Substitutions in a minibinder against a bacterial transcriptional activator domain-containing protein

The target is a bacterial transcriptional activator domain-containing protein from the Terrabacteria group, possibly represented here by a single domain.

Target sequence: MLPEDGPAEWVLEHRERTRSMAVETAEALAQLQLQQGDAEGAAKACLEGLRADRFHDPFWRMLIQARDRAGDRMAASRARTDYQAILSELGLPADDRA

Starting sequence of the 79-residue minibinder: MSIISFFIAVPKKLLKNSNSKYSRRIARRIIRQLEELEEREEEEEEEEEEEEEEEEEKLLGLLFRLIIALIKRIREEAR

Predicted starting complex, target first:
Amino acid sequence: MLPEDGPAEWVLEHRERTRSMAVETAEALAQLQLQQGDAEGAAKACLEGLRADRFHDPFWRMLIQARDRAGDRMAASRARTDYQAILSELGLPADDRA
Amino acid sequence: MSIISFFIAVPKKLLKNSNSKYSRRIARRIIRQLEELEEREEEEEEEEEEEEEEEEEKLLGLLFRLIIALIKRIREEAR
Repeated sequence: MLPEDGPAEWVLEHRERTRSMAVETAEALAQLQLQQGDAEGAAKACLEGLRADRFHDPFWRMLIQARDRAGDRMAASRARTDYQAILSELGLPADDRA
Repeated sequence: MSIISFFIAVPKKLLKNSNSKYSRRIARRIIRQLEELEEREEEEEEEEEEEEEEEEEKLLGLLFRLIIALIKRIREEAR
């Protein structure tokens, strides 16, 4: 059953495990960088993590936080707008973000 | 020898040399995740489609860069 459909499903499962590891690694990196005051490094780590999973909510929140701490208001505002678009894709309420 | 086996060795070395409990905890988690991925890879190594292979290579490259960056950060904290 799974082995017969397995080639495509097996590859998708492996890819999803690799994606999950990339998300976890990027999250740990971004958290360490924020703790150390490296806001630019944390923002970069979040962006790398979003390449693995654009729907991972903690990256969006940490990215916005990092860009605010770096004083890059234009980048932080753009990240907030992009986060709103992601929430809309997920069907989440717009006033949930306030 | 798989690429994952190579990457497991690096955080294991870092785990031995780190004095930070937070950094050691992260390294242990990465090692565990890499070992699980290695076991799955060995079991599911049959289909090669150009498109799926290309996507997997991009994800693995991303993961590799992230692991190296994290290990460098843990090394700096070990001081």

All structures and changes in binding are computed predictions rather than measurements.

(1) R40V replaces an arginine in the binder's second helix with valine. The starting design has no reliable placement on the target, so the contacts of R40 are unknown. In this variant, predicted recognition of the target is about the same, and the starting sequence remains the working design. The variant cannot be placed with confidence either.

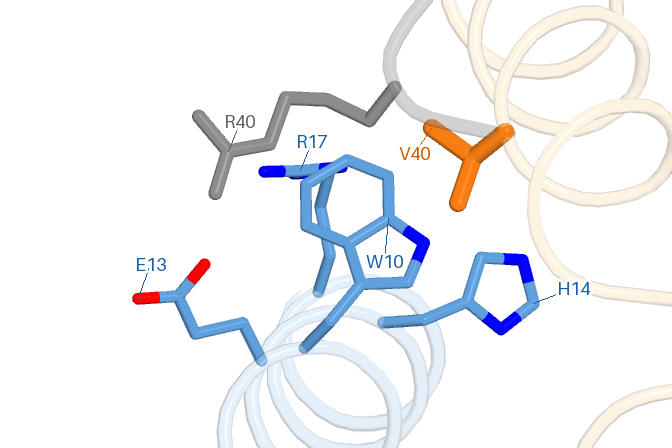
R40V with target W10, E13, H14 and R17, showing the old side chain in gray, the new one in orange and target residues in blue. Each close-up shows one of several predicted models, with close polar atoms joined by dashes; the text counts only contacts that most of the models share.

(2) L59F puts an aromatic ring in place of a third-helix leucine whose partners are likewise uncertain. Scoring L59F suggests poorer binding, and leucine is retained. The binder's position is still unresolved, so no contact explains the decline.

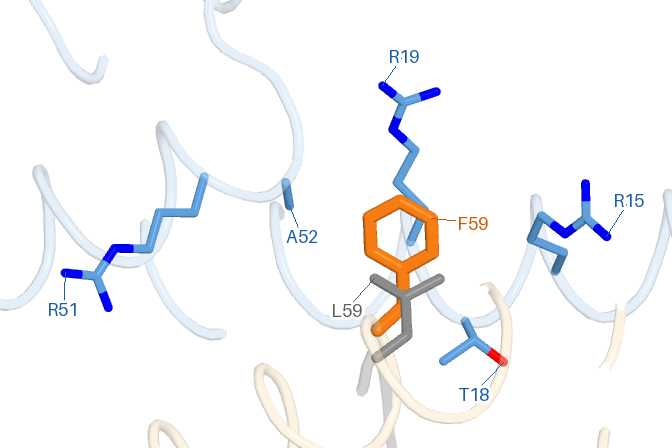
L59F with target R15, T18, R19, R51 and A52.

(3) L70V shortens another third-helix leucine with no assignable contacts. The variant's modelled grip on the target is tighter than before, and it becomes the working design. The binder now takes a defined position, with V70 against target L29. The smaller hydrophobic side chain may let the helices fit together more closely.

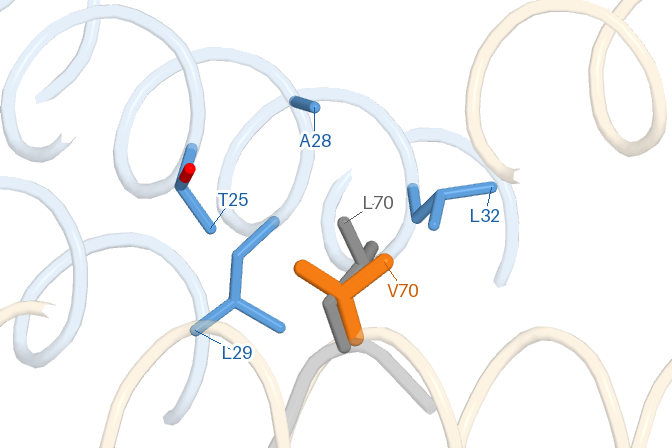
L70V with target T25, A28, L29 and L32.

(4) R29M, E43Q and R65N are introduced together. In the binder's second helix, R29 forms a salt bridge with target E24, and E43 grazes target W10 and H14; in the third, R65 lies near the similarly charged target R51. The combination is predicted to be an improvement, and all three are carried forward. M29 packs against target E24, Q43 brushes target H14, and N65 has no stable partner, while binder R73 gains contact with target D38. Relief of charge repulsion and the new packing could both contribute, but their effects cannot be separated.

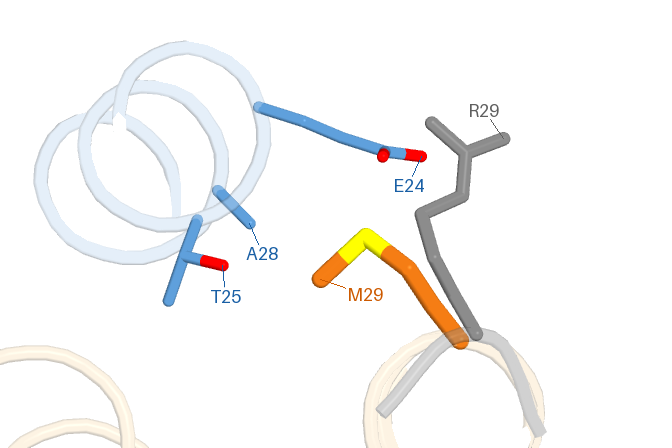
R29M with target E24, T25 and A28.

(5) E53Q neutralizes a binder loop glutamate that has no persistent contact with the target. With E53Q, the modelled binder appears to bind about as tightly, and the substitution is not kept. Q53 also lacks a partner, which probably explains the indifference. Elsewhere, binder E56 gains packing against target H14, and binder E36 loses it against target R17.

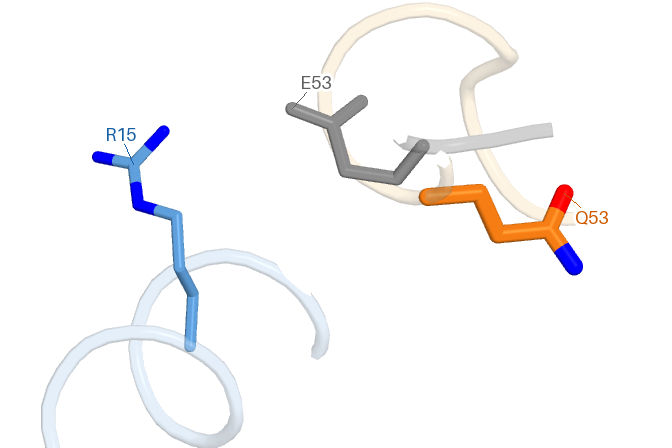
E53Q with target R15.

(6) M29H places histidine where the binder's methionine rests against target E24. This variant is predicted to be a worse binder than the working design, so M29 stays. H29 hydrogen bonds to target E24, but the packing between binder R73 and target D38 disappears. A rigid polar ring may fit here less well than a flexible methionine, despite the added hydrogen bond.

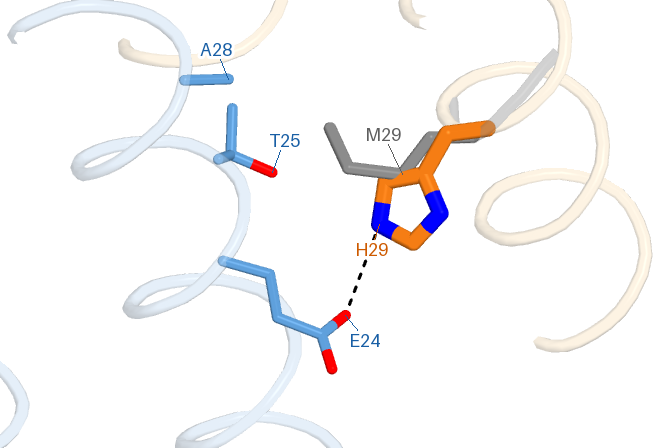
M29H with target E24, T25 and A28.

(7) L60I moves the branch point of a third-helix side chain that lies against target T18. In this variant, predicted recognition of the target is intact, and the working design keeps L60. I60 only skims target T18, while binder E56 gains packing against target H14 and R15, possibly offsetting the reduced contact.

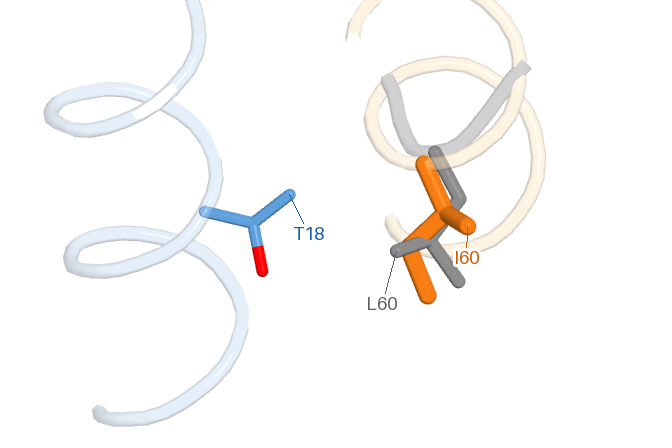
L60I with target T18.

(8) L66R substitutes arginine for a third-helix leucine seated against target A22, T25 and A26. Scoring L66R suggests much poorer binding, and it is discarded. The binder can no longer be placed reliably. These small target residues offer a largely nonpolar surface, which probably cannot repay the cost of stripping water from a charged group.

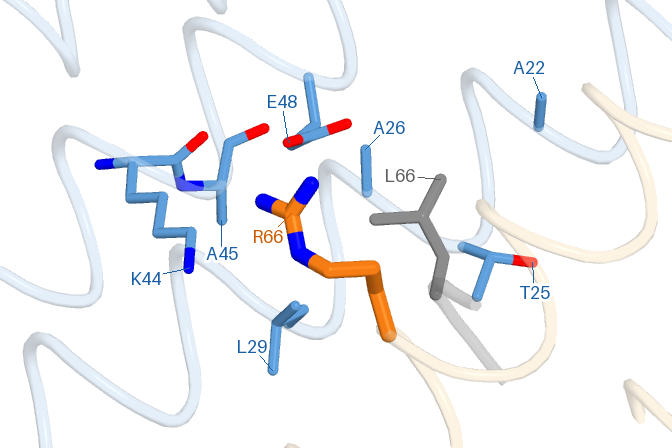
L66R, laid onto the earlier design's pose, with target A22, T25, A26, L29, K44, A45 and E48.

(9) L37A trims to a methyl group the second-helix leucine that contacts target M21. The variant's computed grip is far looser than before, and L37 is retained. Again, no dependable arrangement of the complex emerges. Alanine is presumably too short to reach the methionine, suggesting that this hydrophobic contact helps anchor the binder.

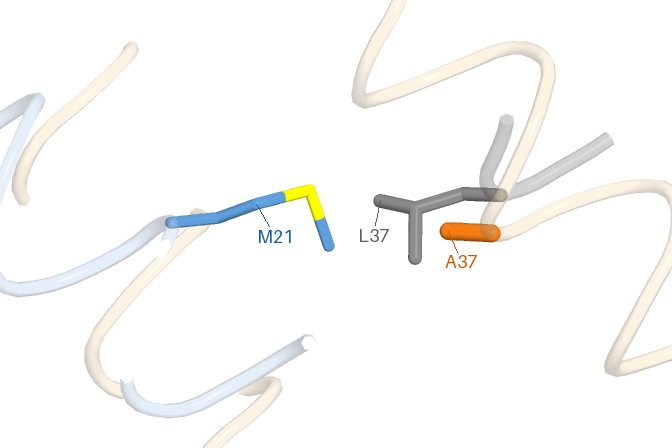
L37A with target M21.

(10) R40N changes a binder arginine that, in the working design, lies against target H14 and hydrogen bonds to its backbone and to target T18. By prediction, R40N is likely a wash, and it is not adopted. N40 still packs against and hydrogen bonds to target H14, but has no bond to T18. Binder Q43 now rests on target W10, and binder E56 gains packing and a hydrogen bond with target H14, which may compensate.

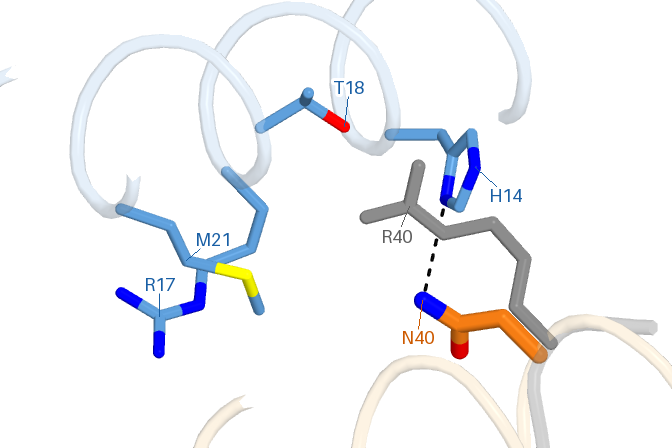
R40N with target H14, R17, T18 and M21.

(11) Y22H replaces a second-helix tyrosine that hydrogen bonds to target Q31 and lies against target L32 and Q35. With Y22H, the binder is expected to bind about as tightly, and Y22 remains. H22 gives up those contacts for a hydrogen bond to target Q35. This glutamine-rich patch seems to accept either polar ring.

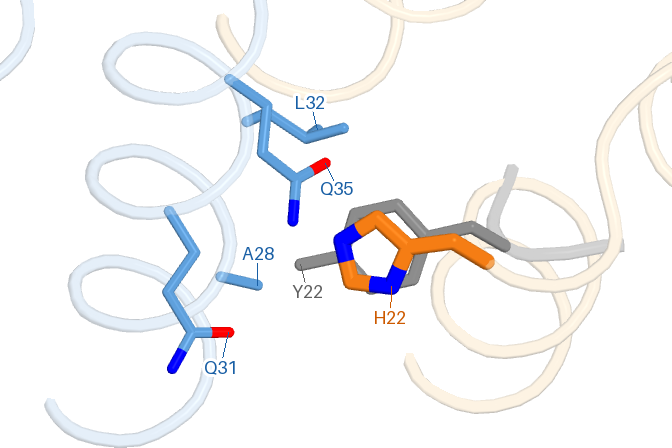
Y22H with target A28, Q31, L32 and Q35.

(12) A27L enlarges a second-helix alanine that makes no consistent contact with the target. The variant is predicted to be a better binder than the working design and takes its place. L27 has no stable target partner either, although the distant binder residue E55 gains a salt bridge with target R19. Leucine might act through helix stability or packing within the binder, but its contacts give no direct explanation.

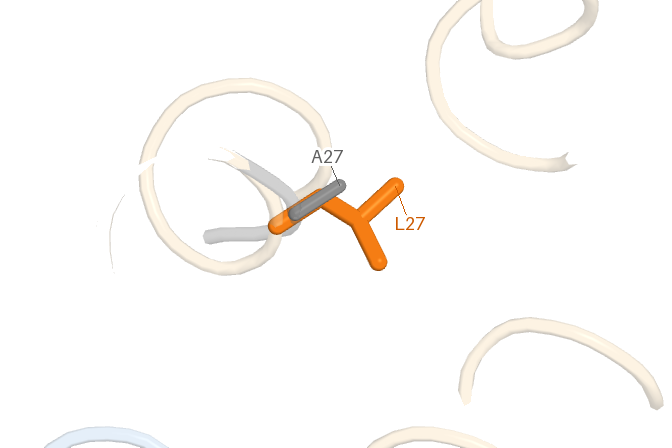
A27L, with no target residue close enough to be drawn.

(13) E55H exchanges the third-helix glutamate that pairs with target R19 and leans on target R15. In this variant, computed recognition of the target is essentially unchanged, and E55 is kept. H55 hydrogen bonds to target R15 and lacks the salt bridge. Packing is also lost between binder E56 and target T18, and between binder R73 and target D38. The salt bridge therefore seems replaceable by another polar contact.

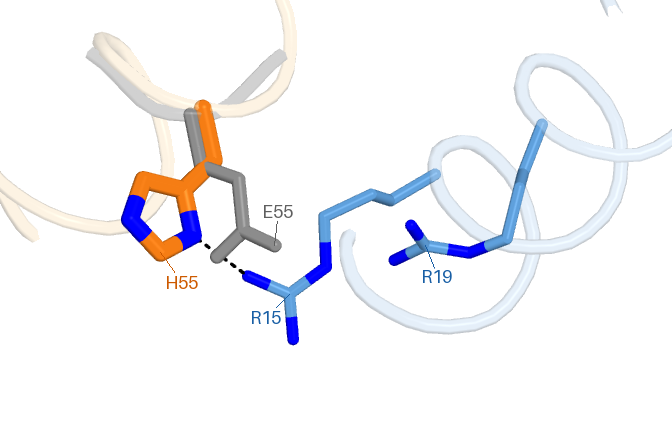
E55H with target R15 and R19.

(14) E36S shortens a second-helix glutamate that forms a salt bridge with target R17 and lies against target M21. Scoring E36S suggests unchanged binding, and the working design stands. S36 loses the bridge and scarcely reaches target M21. The ion pair may contribute little because water competes for both charges, in contrast to the hydrophobic contact of the neighboring binder L37.

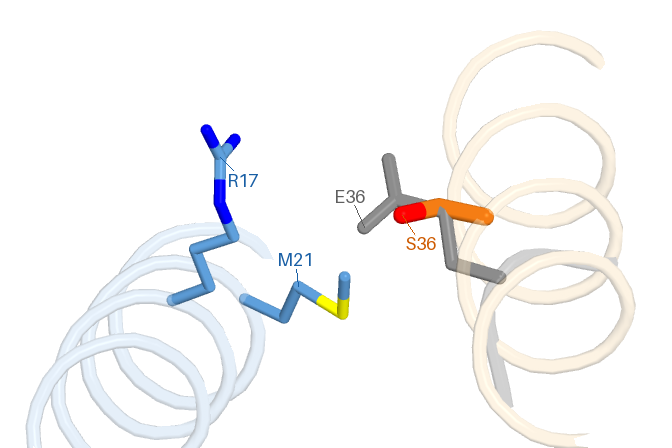
E36S with target R17 and M21.

(15) E56L substitutes leucine for a third-helix glutamate that packs against and hydrogen bonds to target T18. The variant's predicted grip is no tighter or looser than before, and it is set aside. L56 contacts target H14, R15 and T18, while the hydrogen bond from binder R40 moves from the backbone of target H14 to its side chain. Broader packing may roughly balance the lost bond to T18.

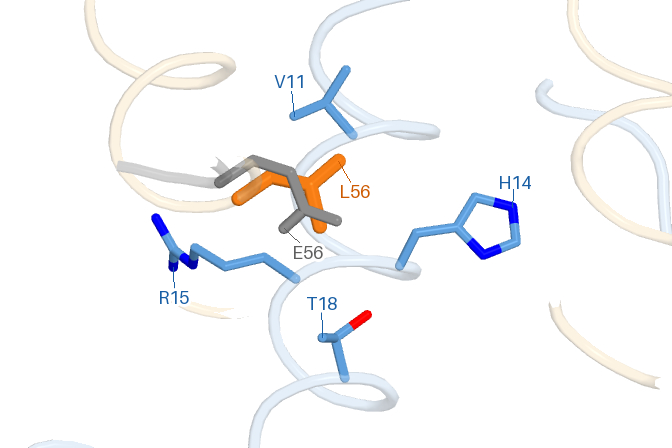
E56L with target V11, H14, R15 and T18.

(16) E56S replaces the same binder glutamate, still bonded to target T18, with serine. E56S is predicted to be a large improvement and is adopted. S56 sits against target R15, and binder E53 now packs against target V11 and forms a salt bridge with R15. Leucine also removes the charge but brings no gain, so serine's small size or polarity is the likelier cause, perhaps allowing the adjacent loop to approach the target.

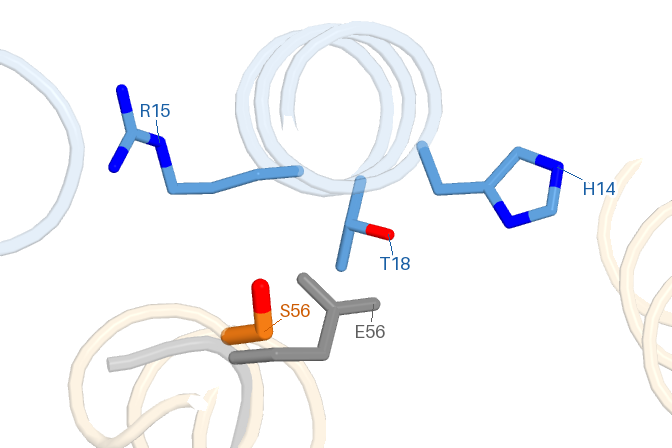
E56S with target H14, R15 and T18.

The best design overall carries A27L, R29M, E43Q, E56S, R65N and L70V. It is predicted to bind far better than the starting design, and its interface is modelled with confidence.

Final sequence: MSIISFFIAVPKKLLKNSNSKYSRRILRMIIRQLEELEEREEQEEEEEEEEEEEESEKLLGLLFNLIIAVIKRIREEAR

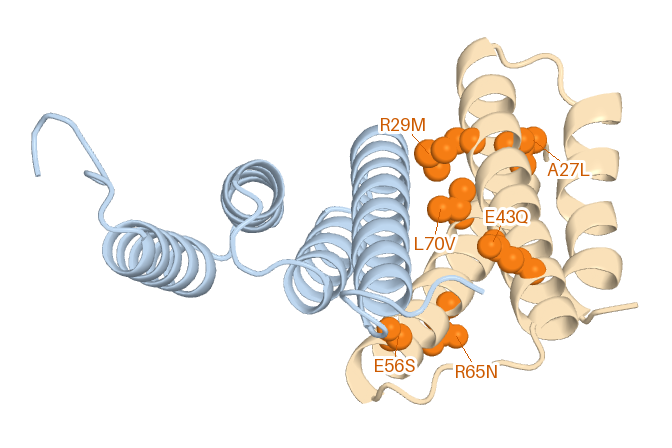
The final complex, with the target in pale blue, the binder in pale orange and side chains that differ from the start as orange spheres.

The predictions favor a binder that lays hydrophobic side chains from two helices along the target's helical surface. The clearest requirements are binder L37 against target M21 and binder L66 against target A22, T25 and A26. A compact valine at binder position 70 suits target L29, and methionine is preferred to histidine at position 29, beside target E24 and T25. Binder L59, L60, L62 and L63 extend this surface, although the last two are untested.

Around this core, the predictions favor a small polar residue at binder position 56, with binder E53 and E55 facing target R15 and R19, and leucine over alanine at position 27, away from the interface. Binder positions 22, 36, 40 and 55 each tolerate a different polar residue. A neutral residue at binder position 65, near target R51, is plausible but not tested alone. The changes to avoid are, above all, a bulky charged residue at binder position 66 and truncation at 37, followed by histidine at 29 and, on evidence from a design with no defined placement, phenylalanine at 59.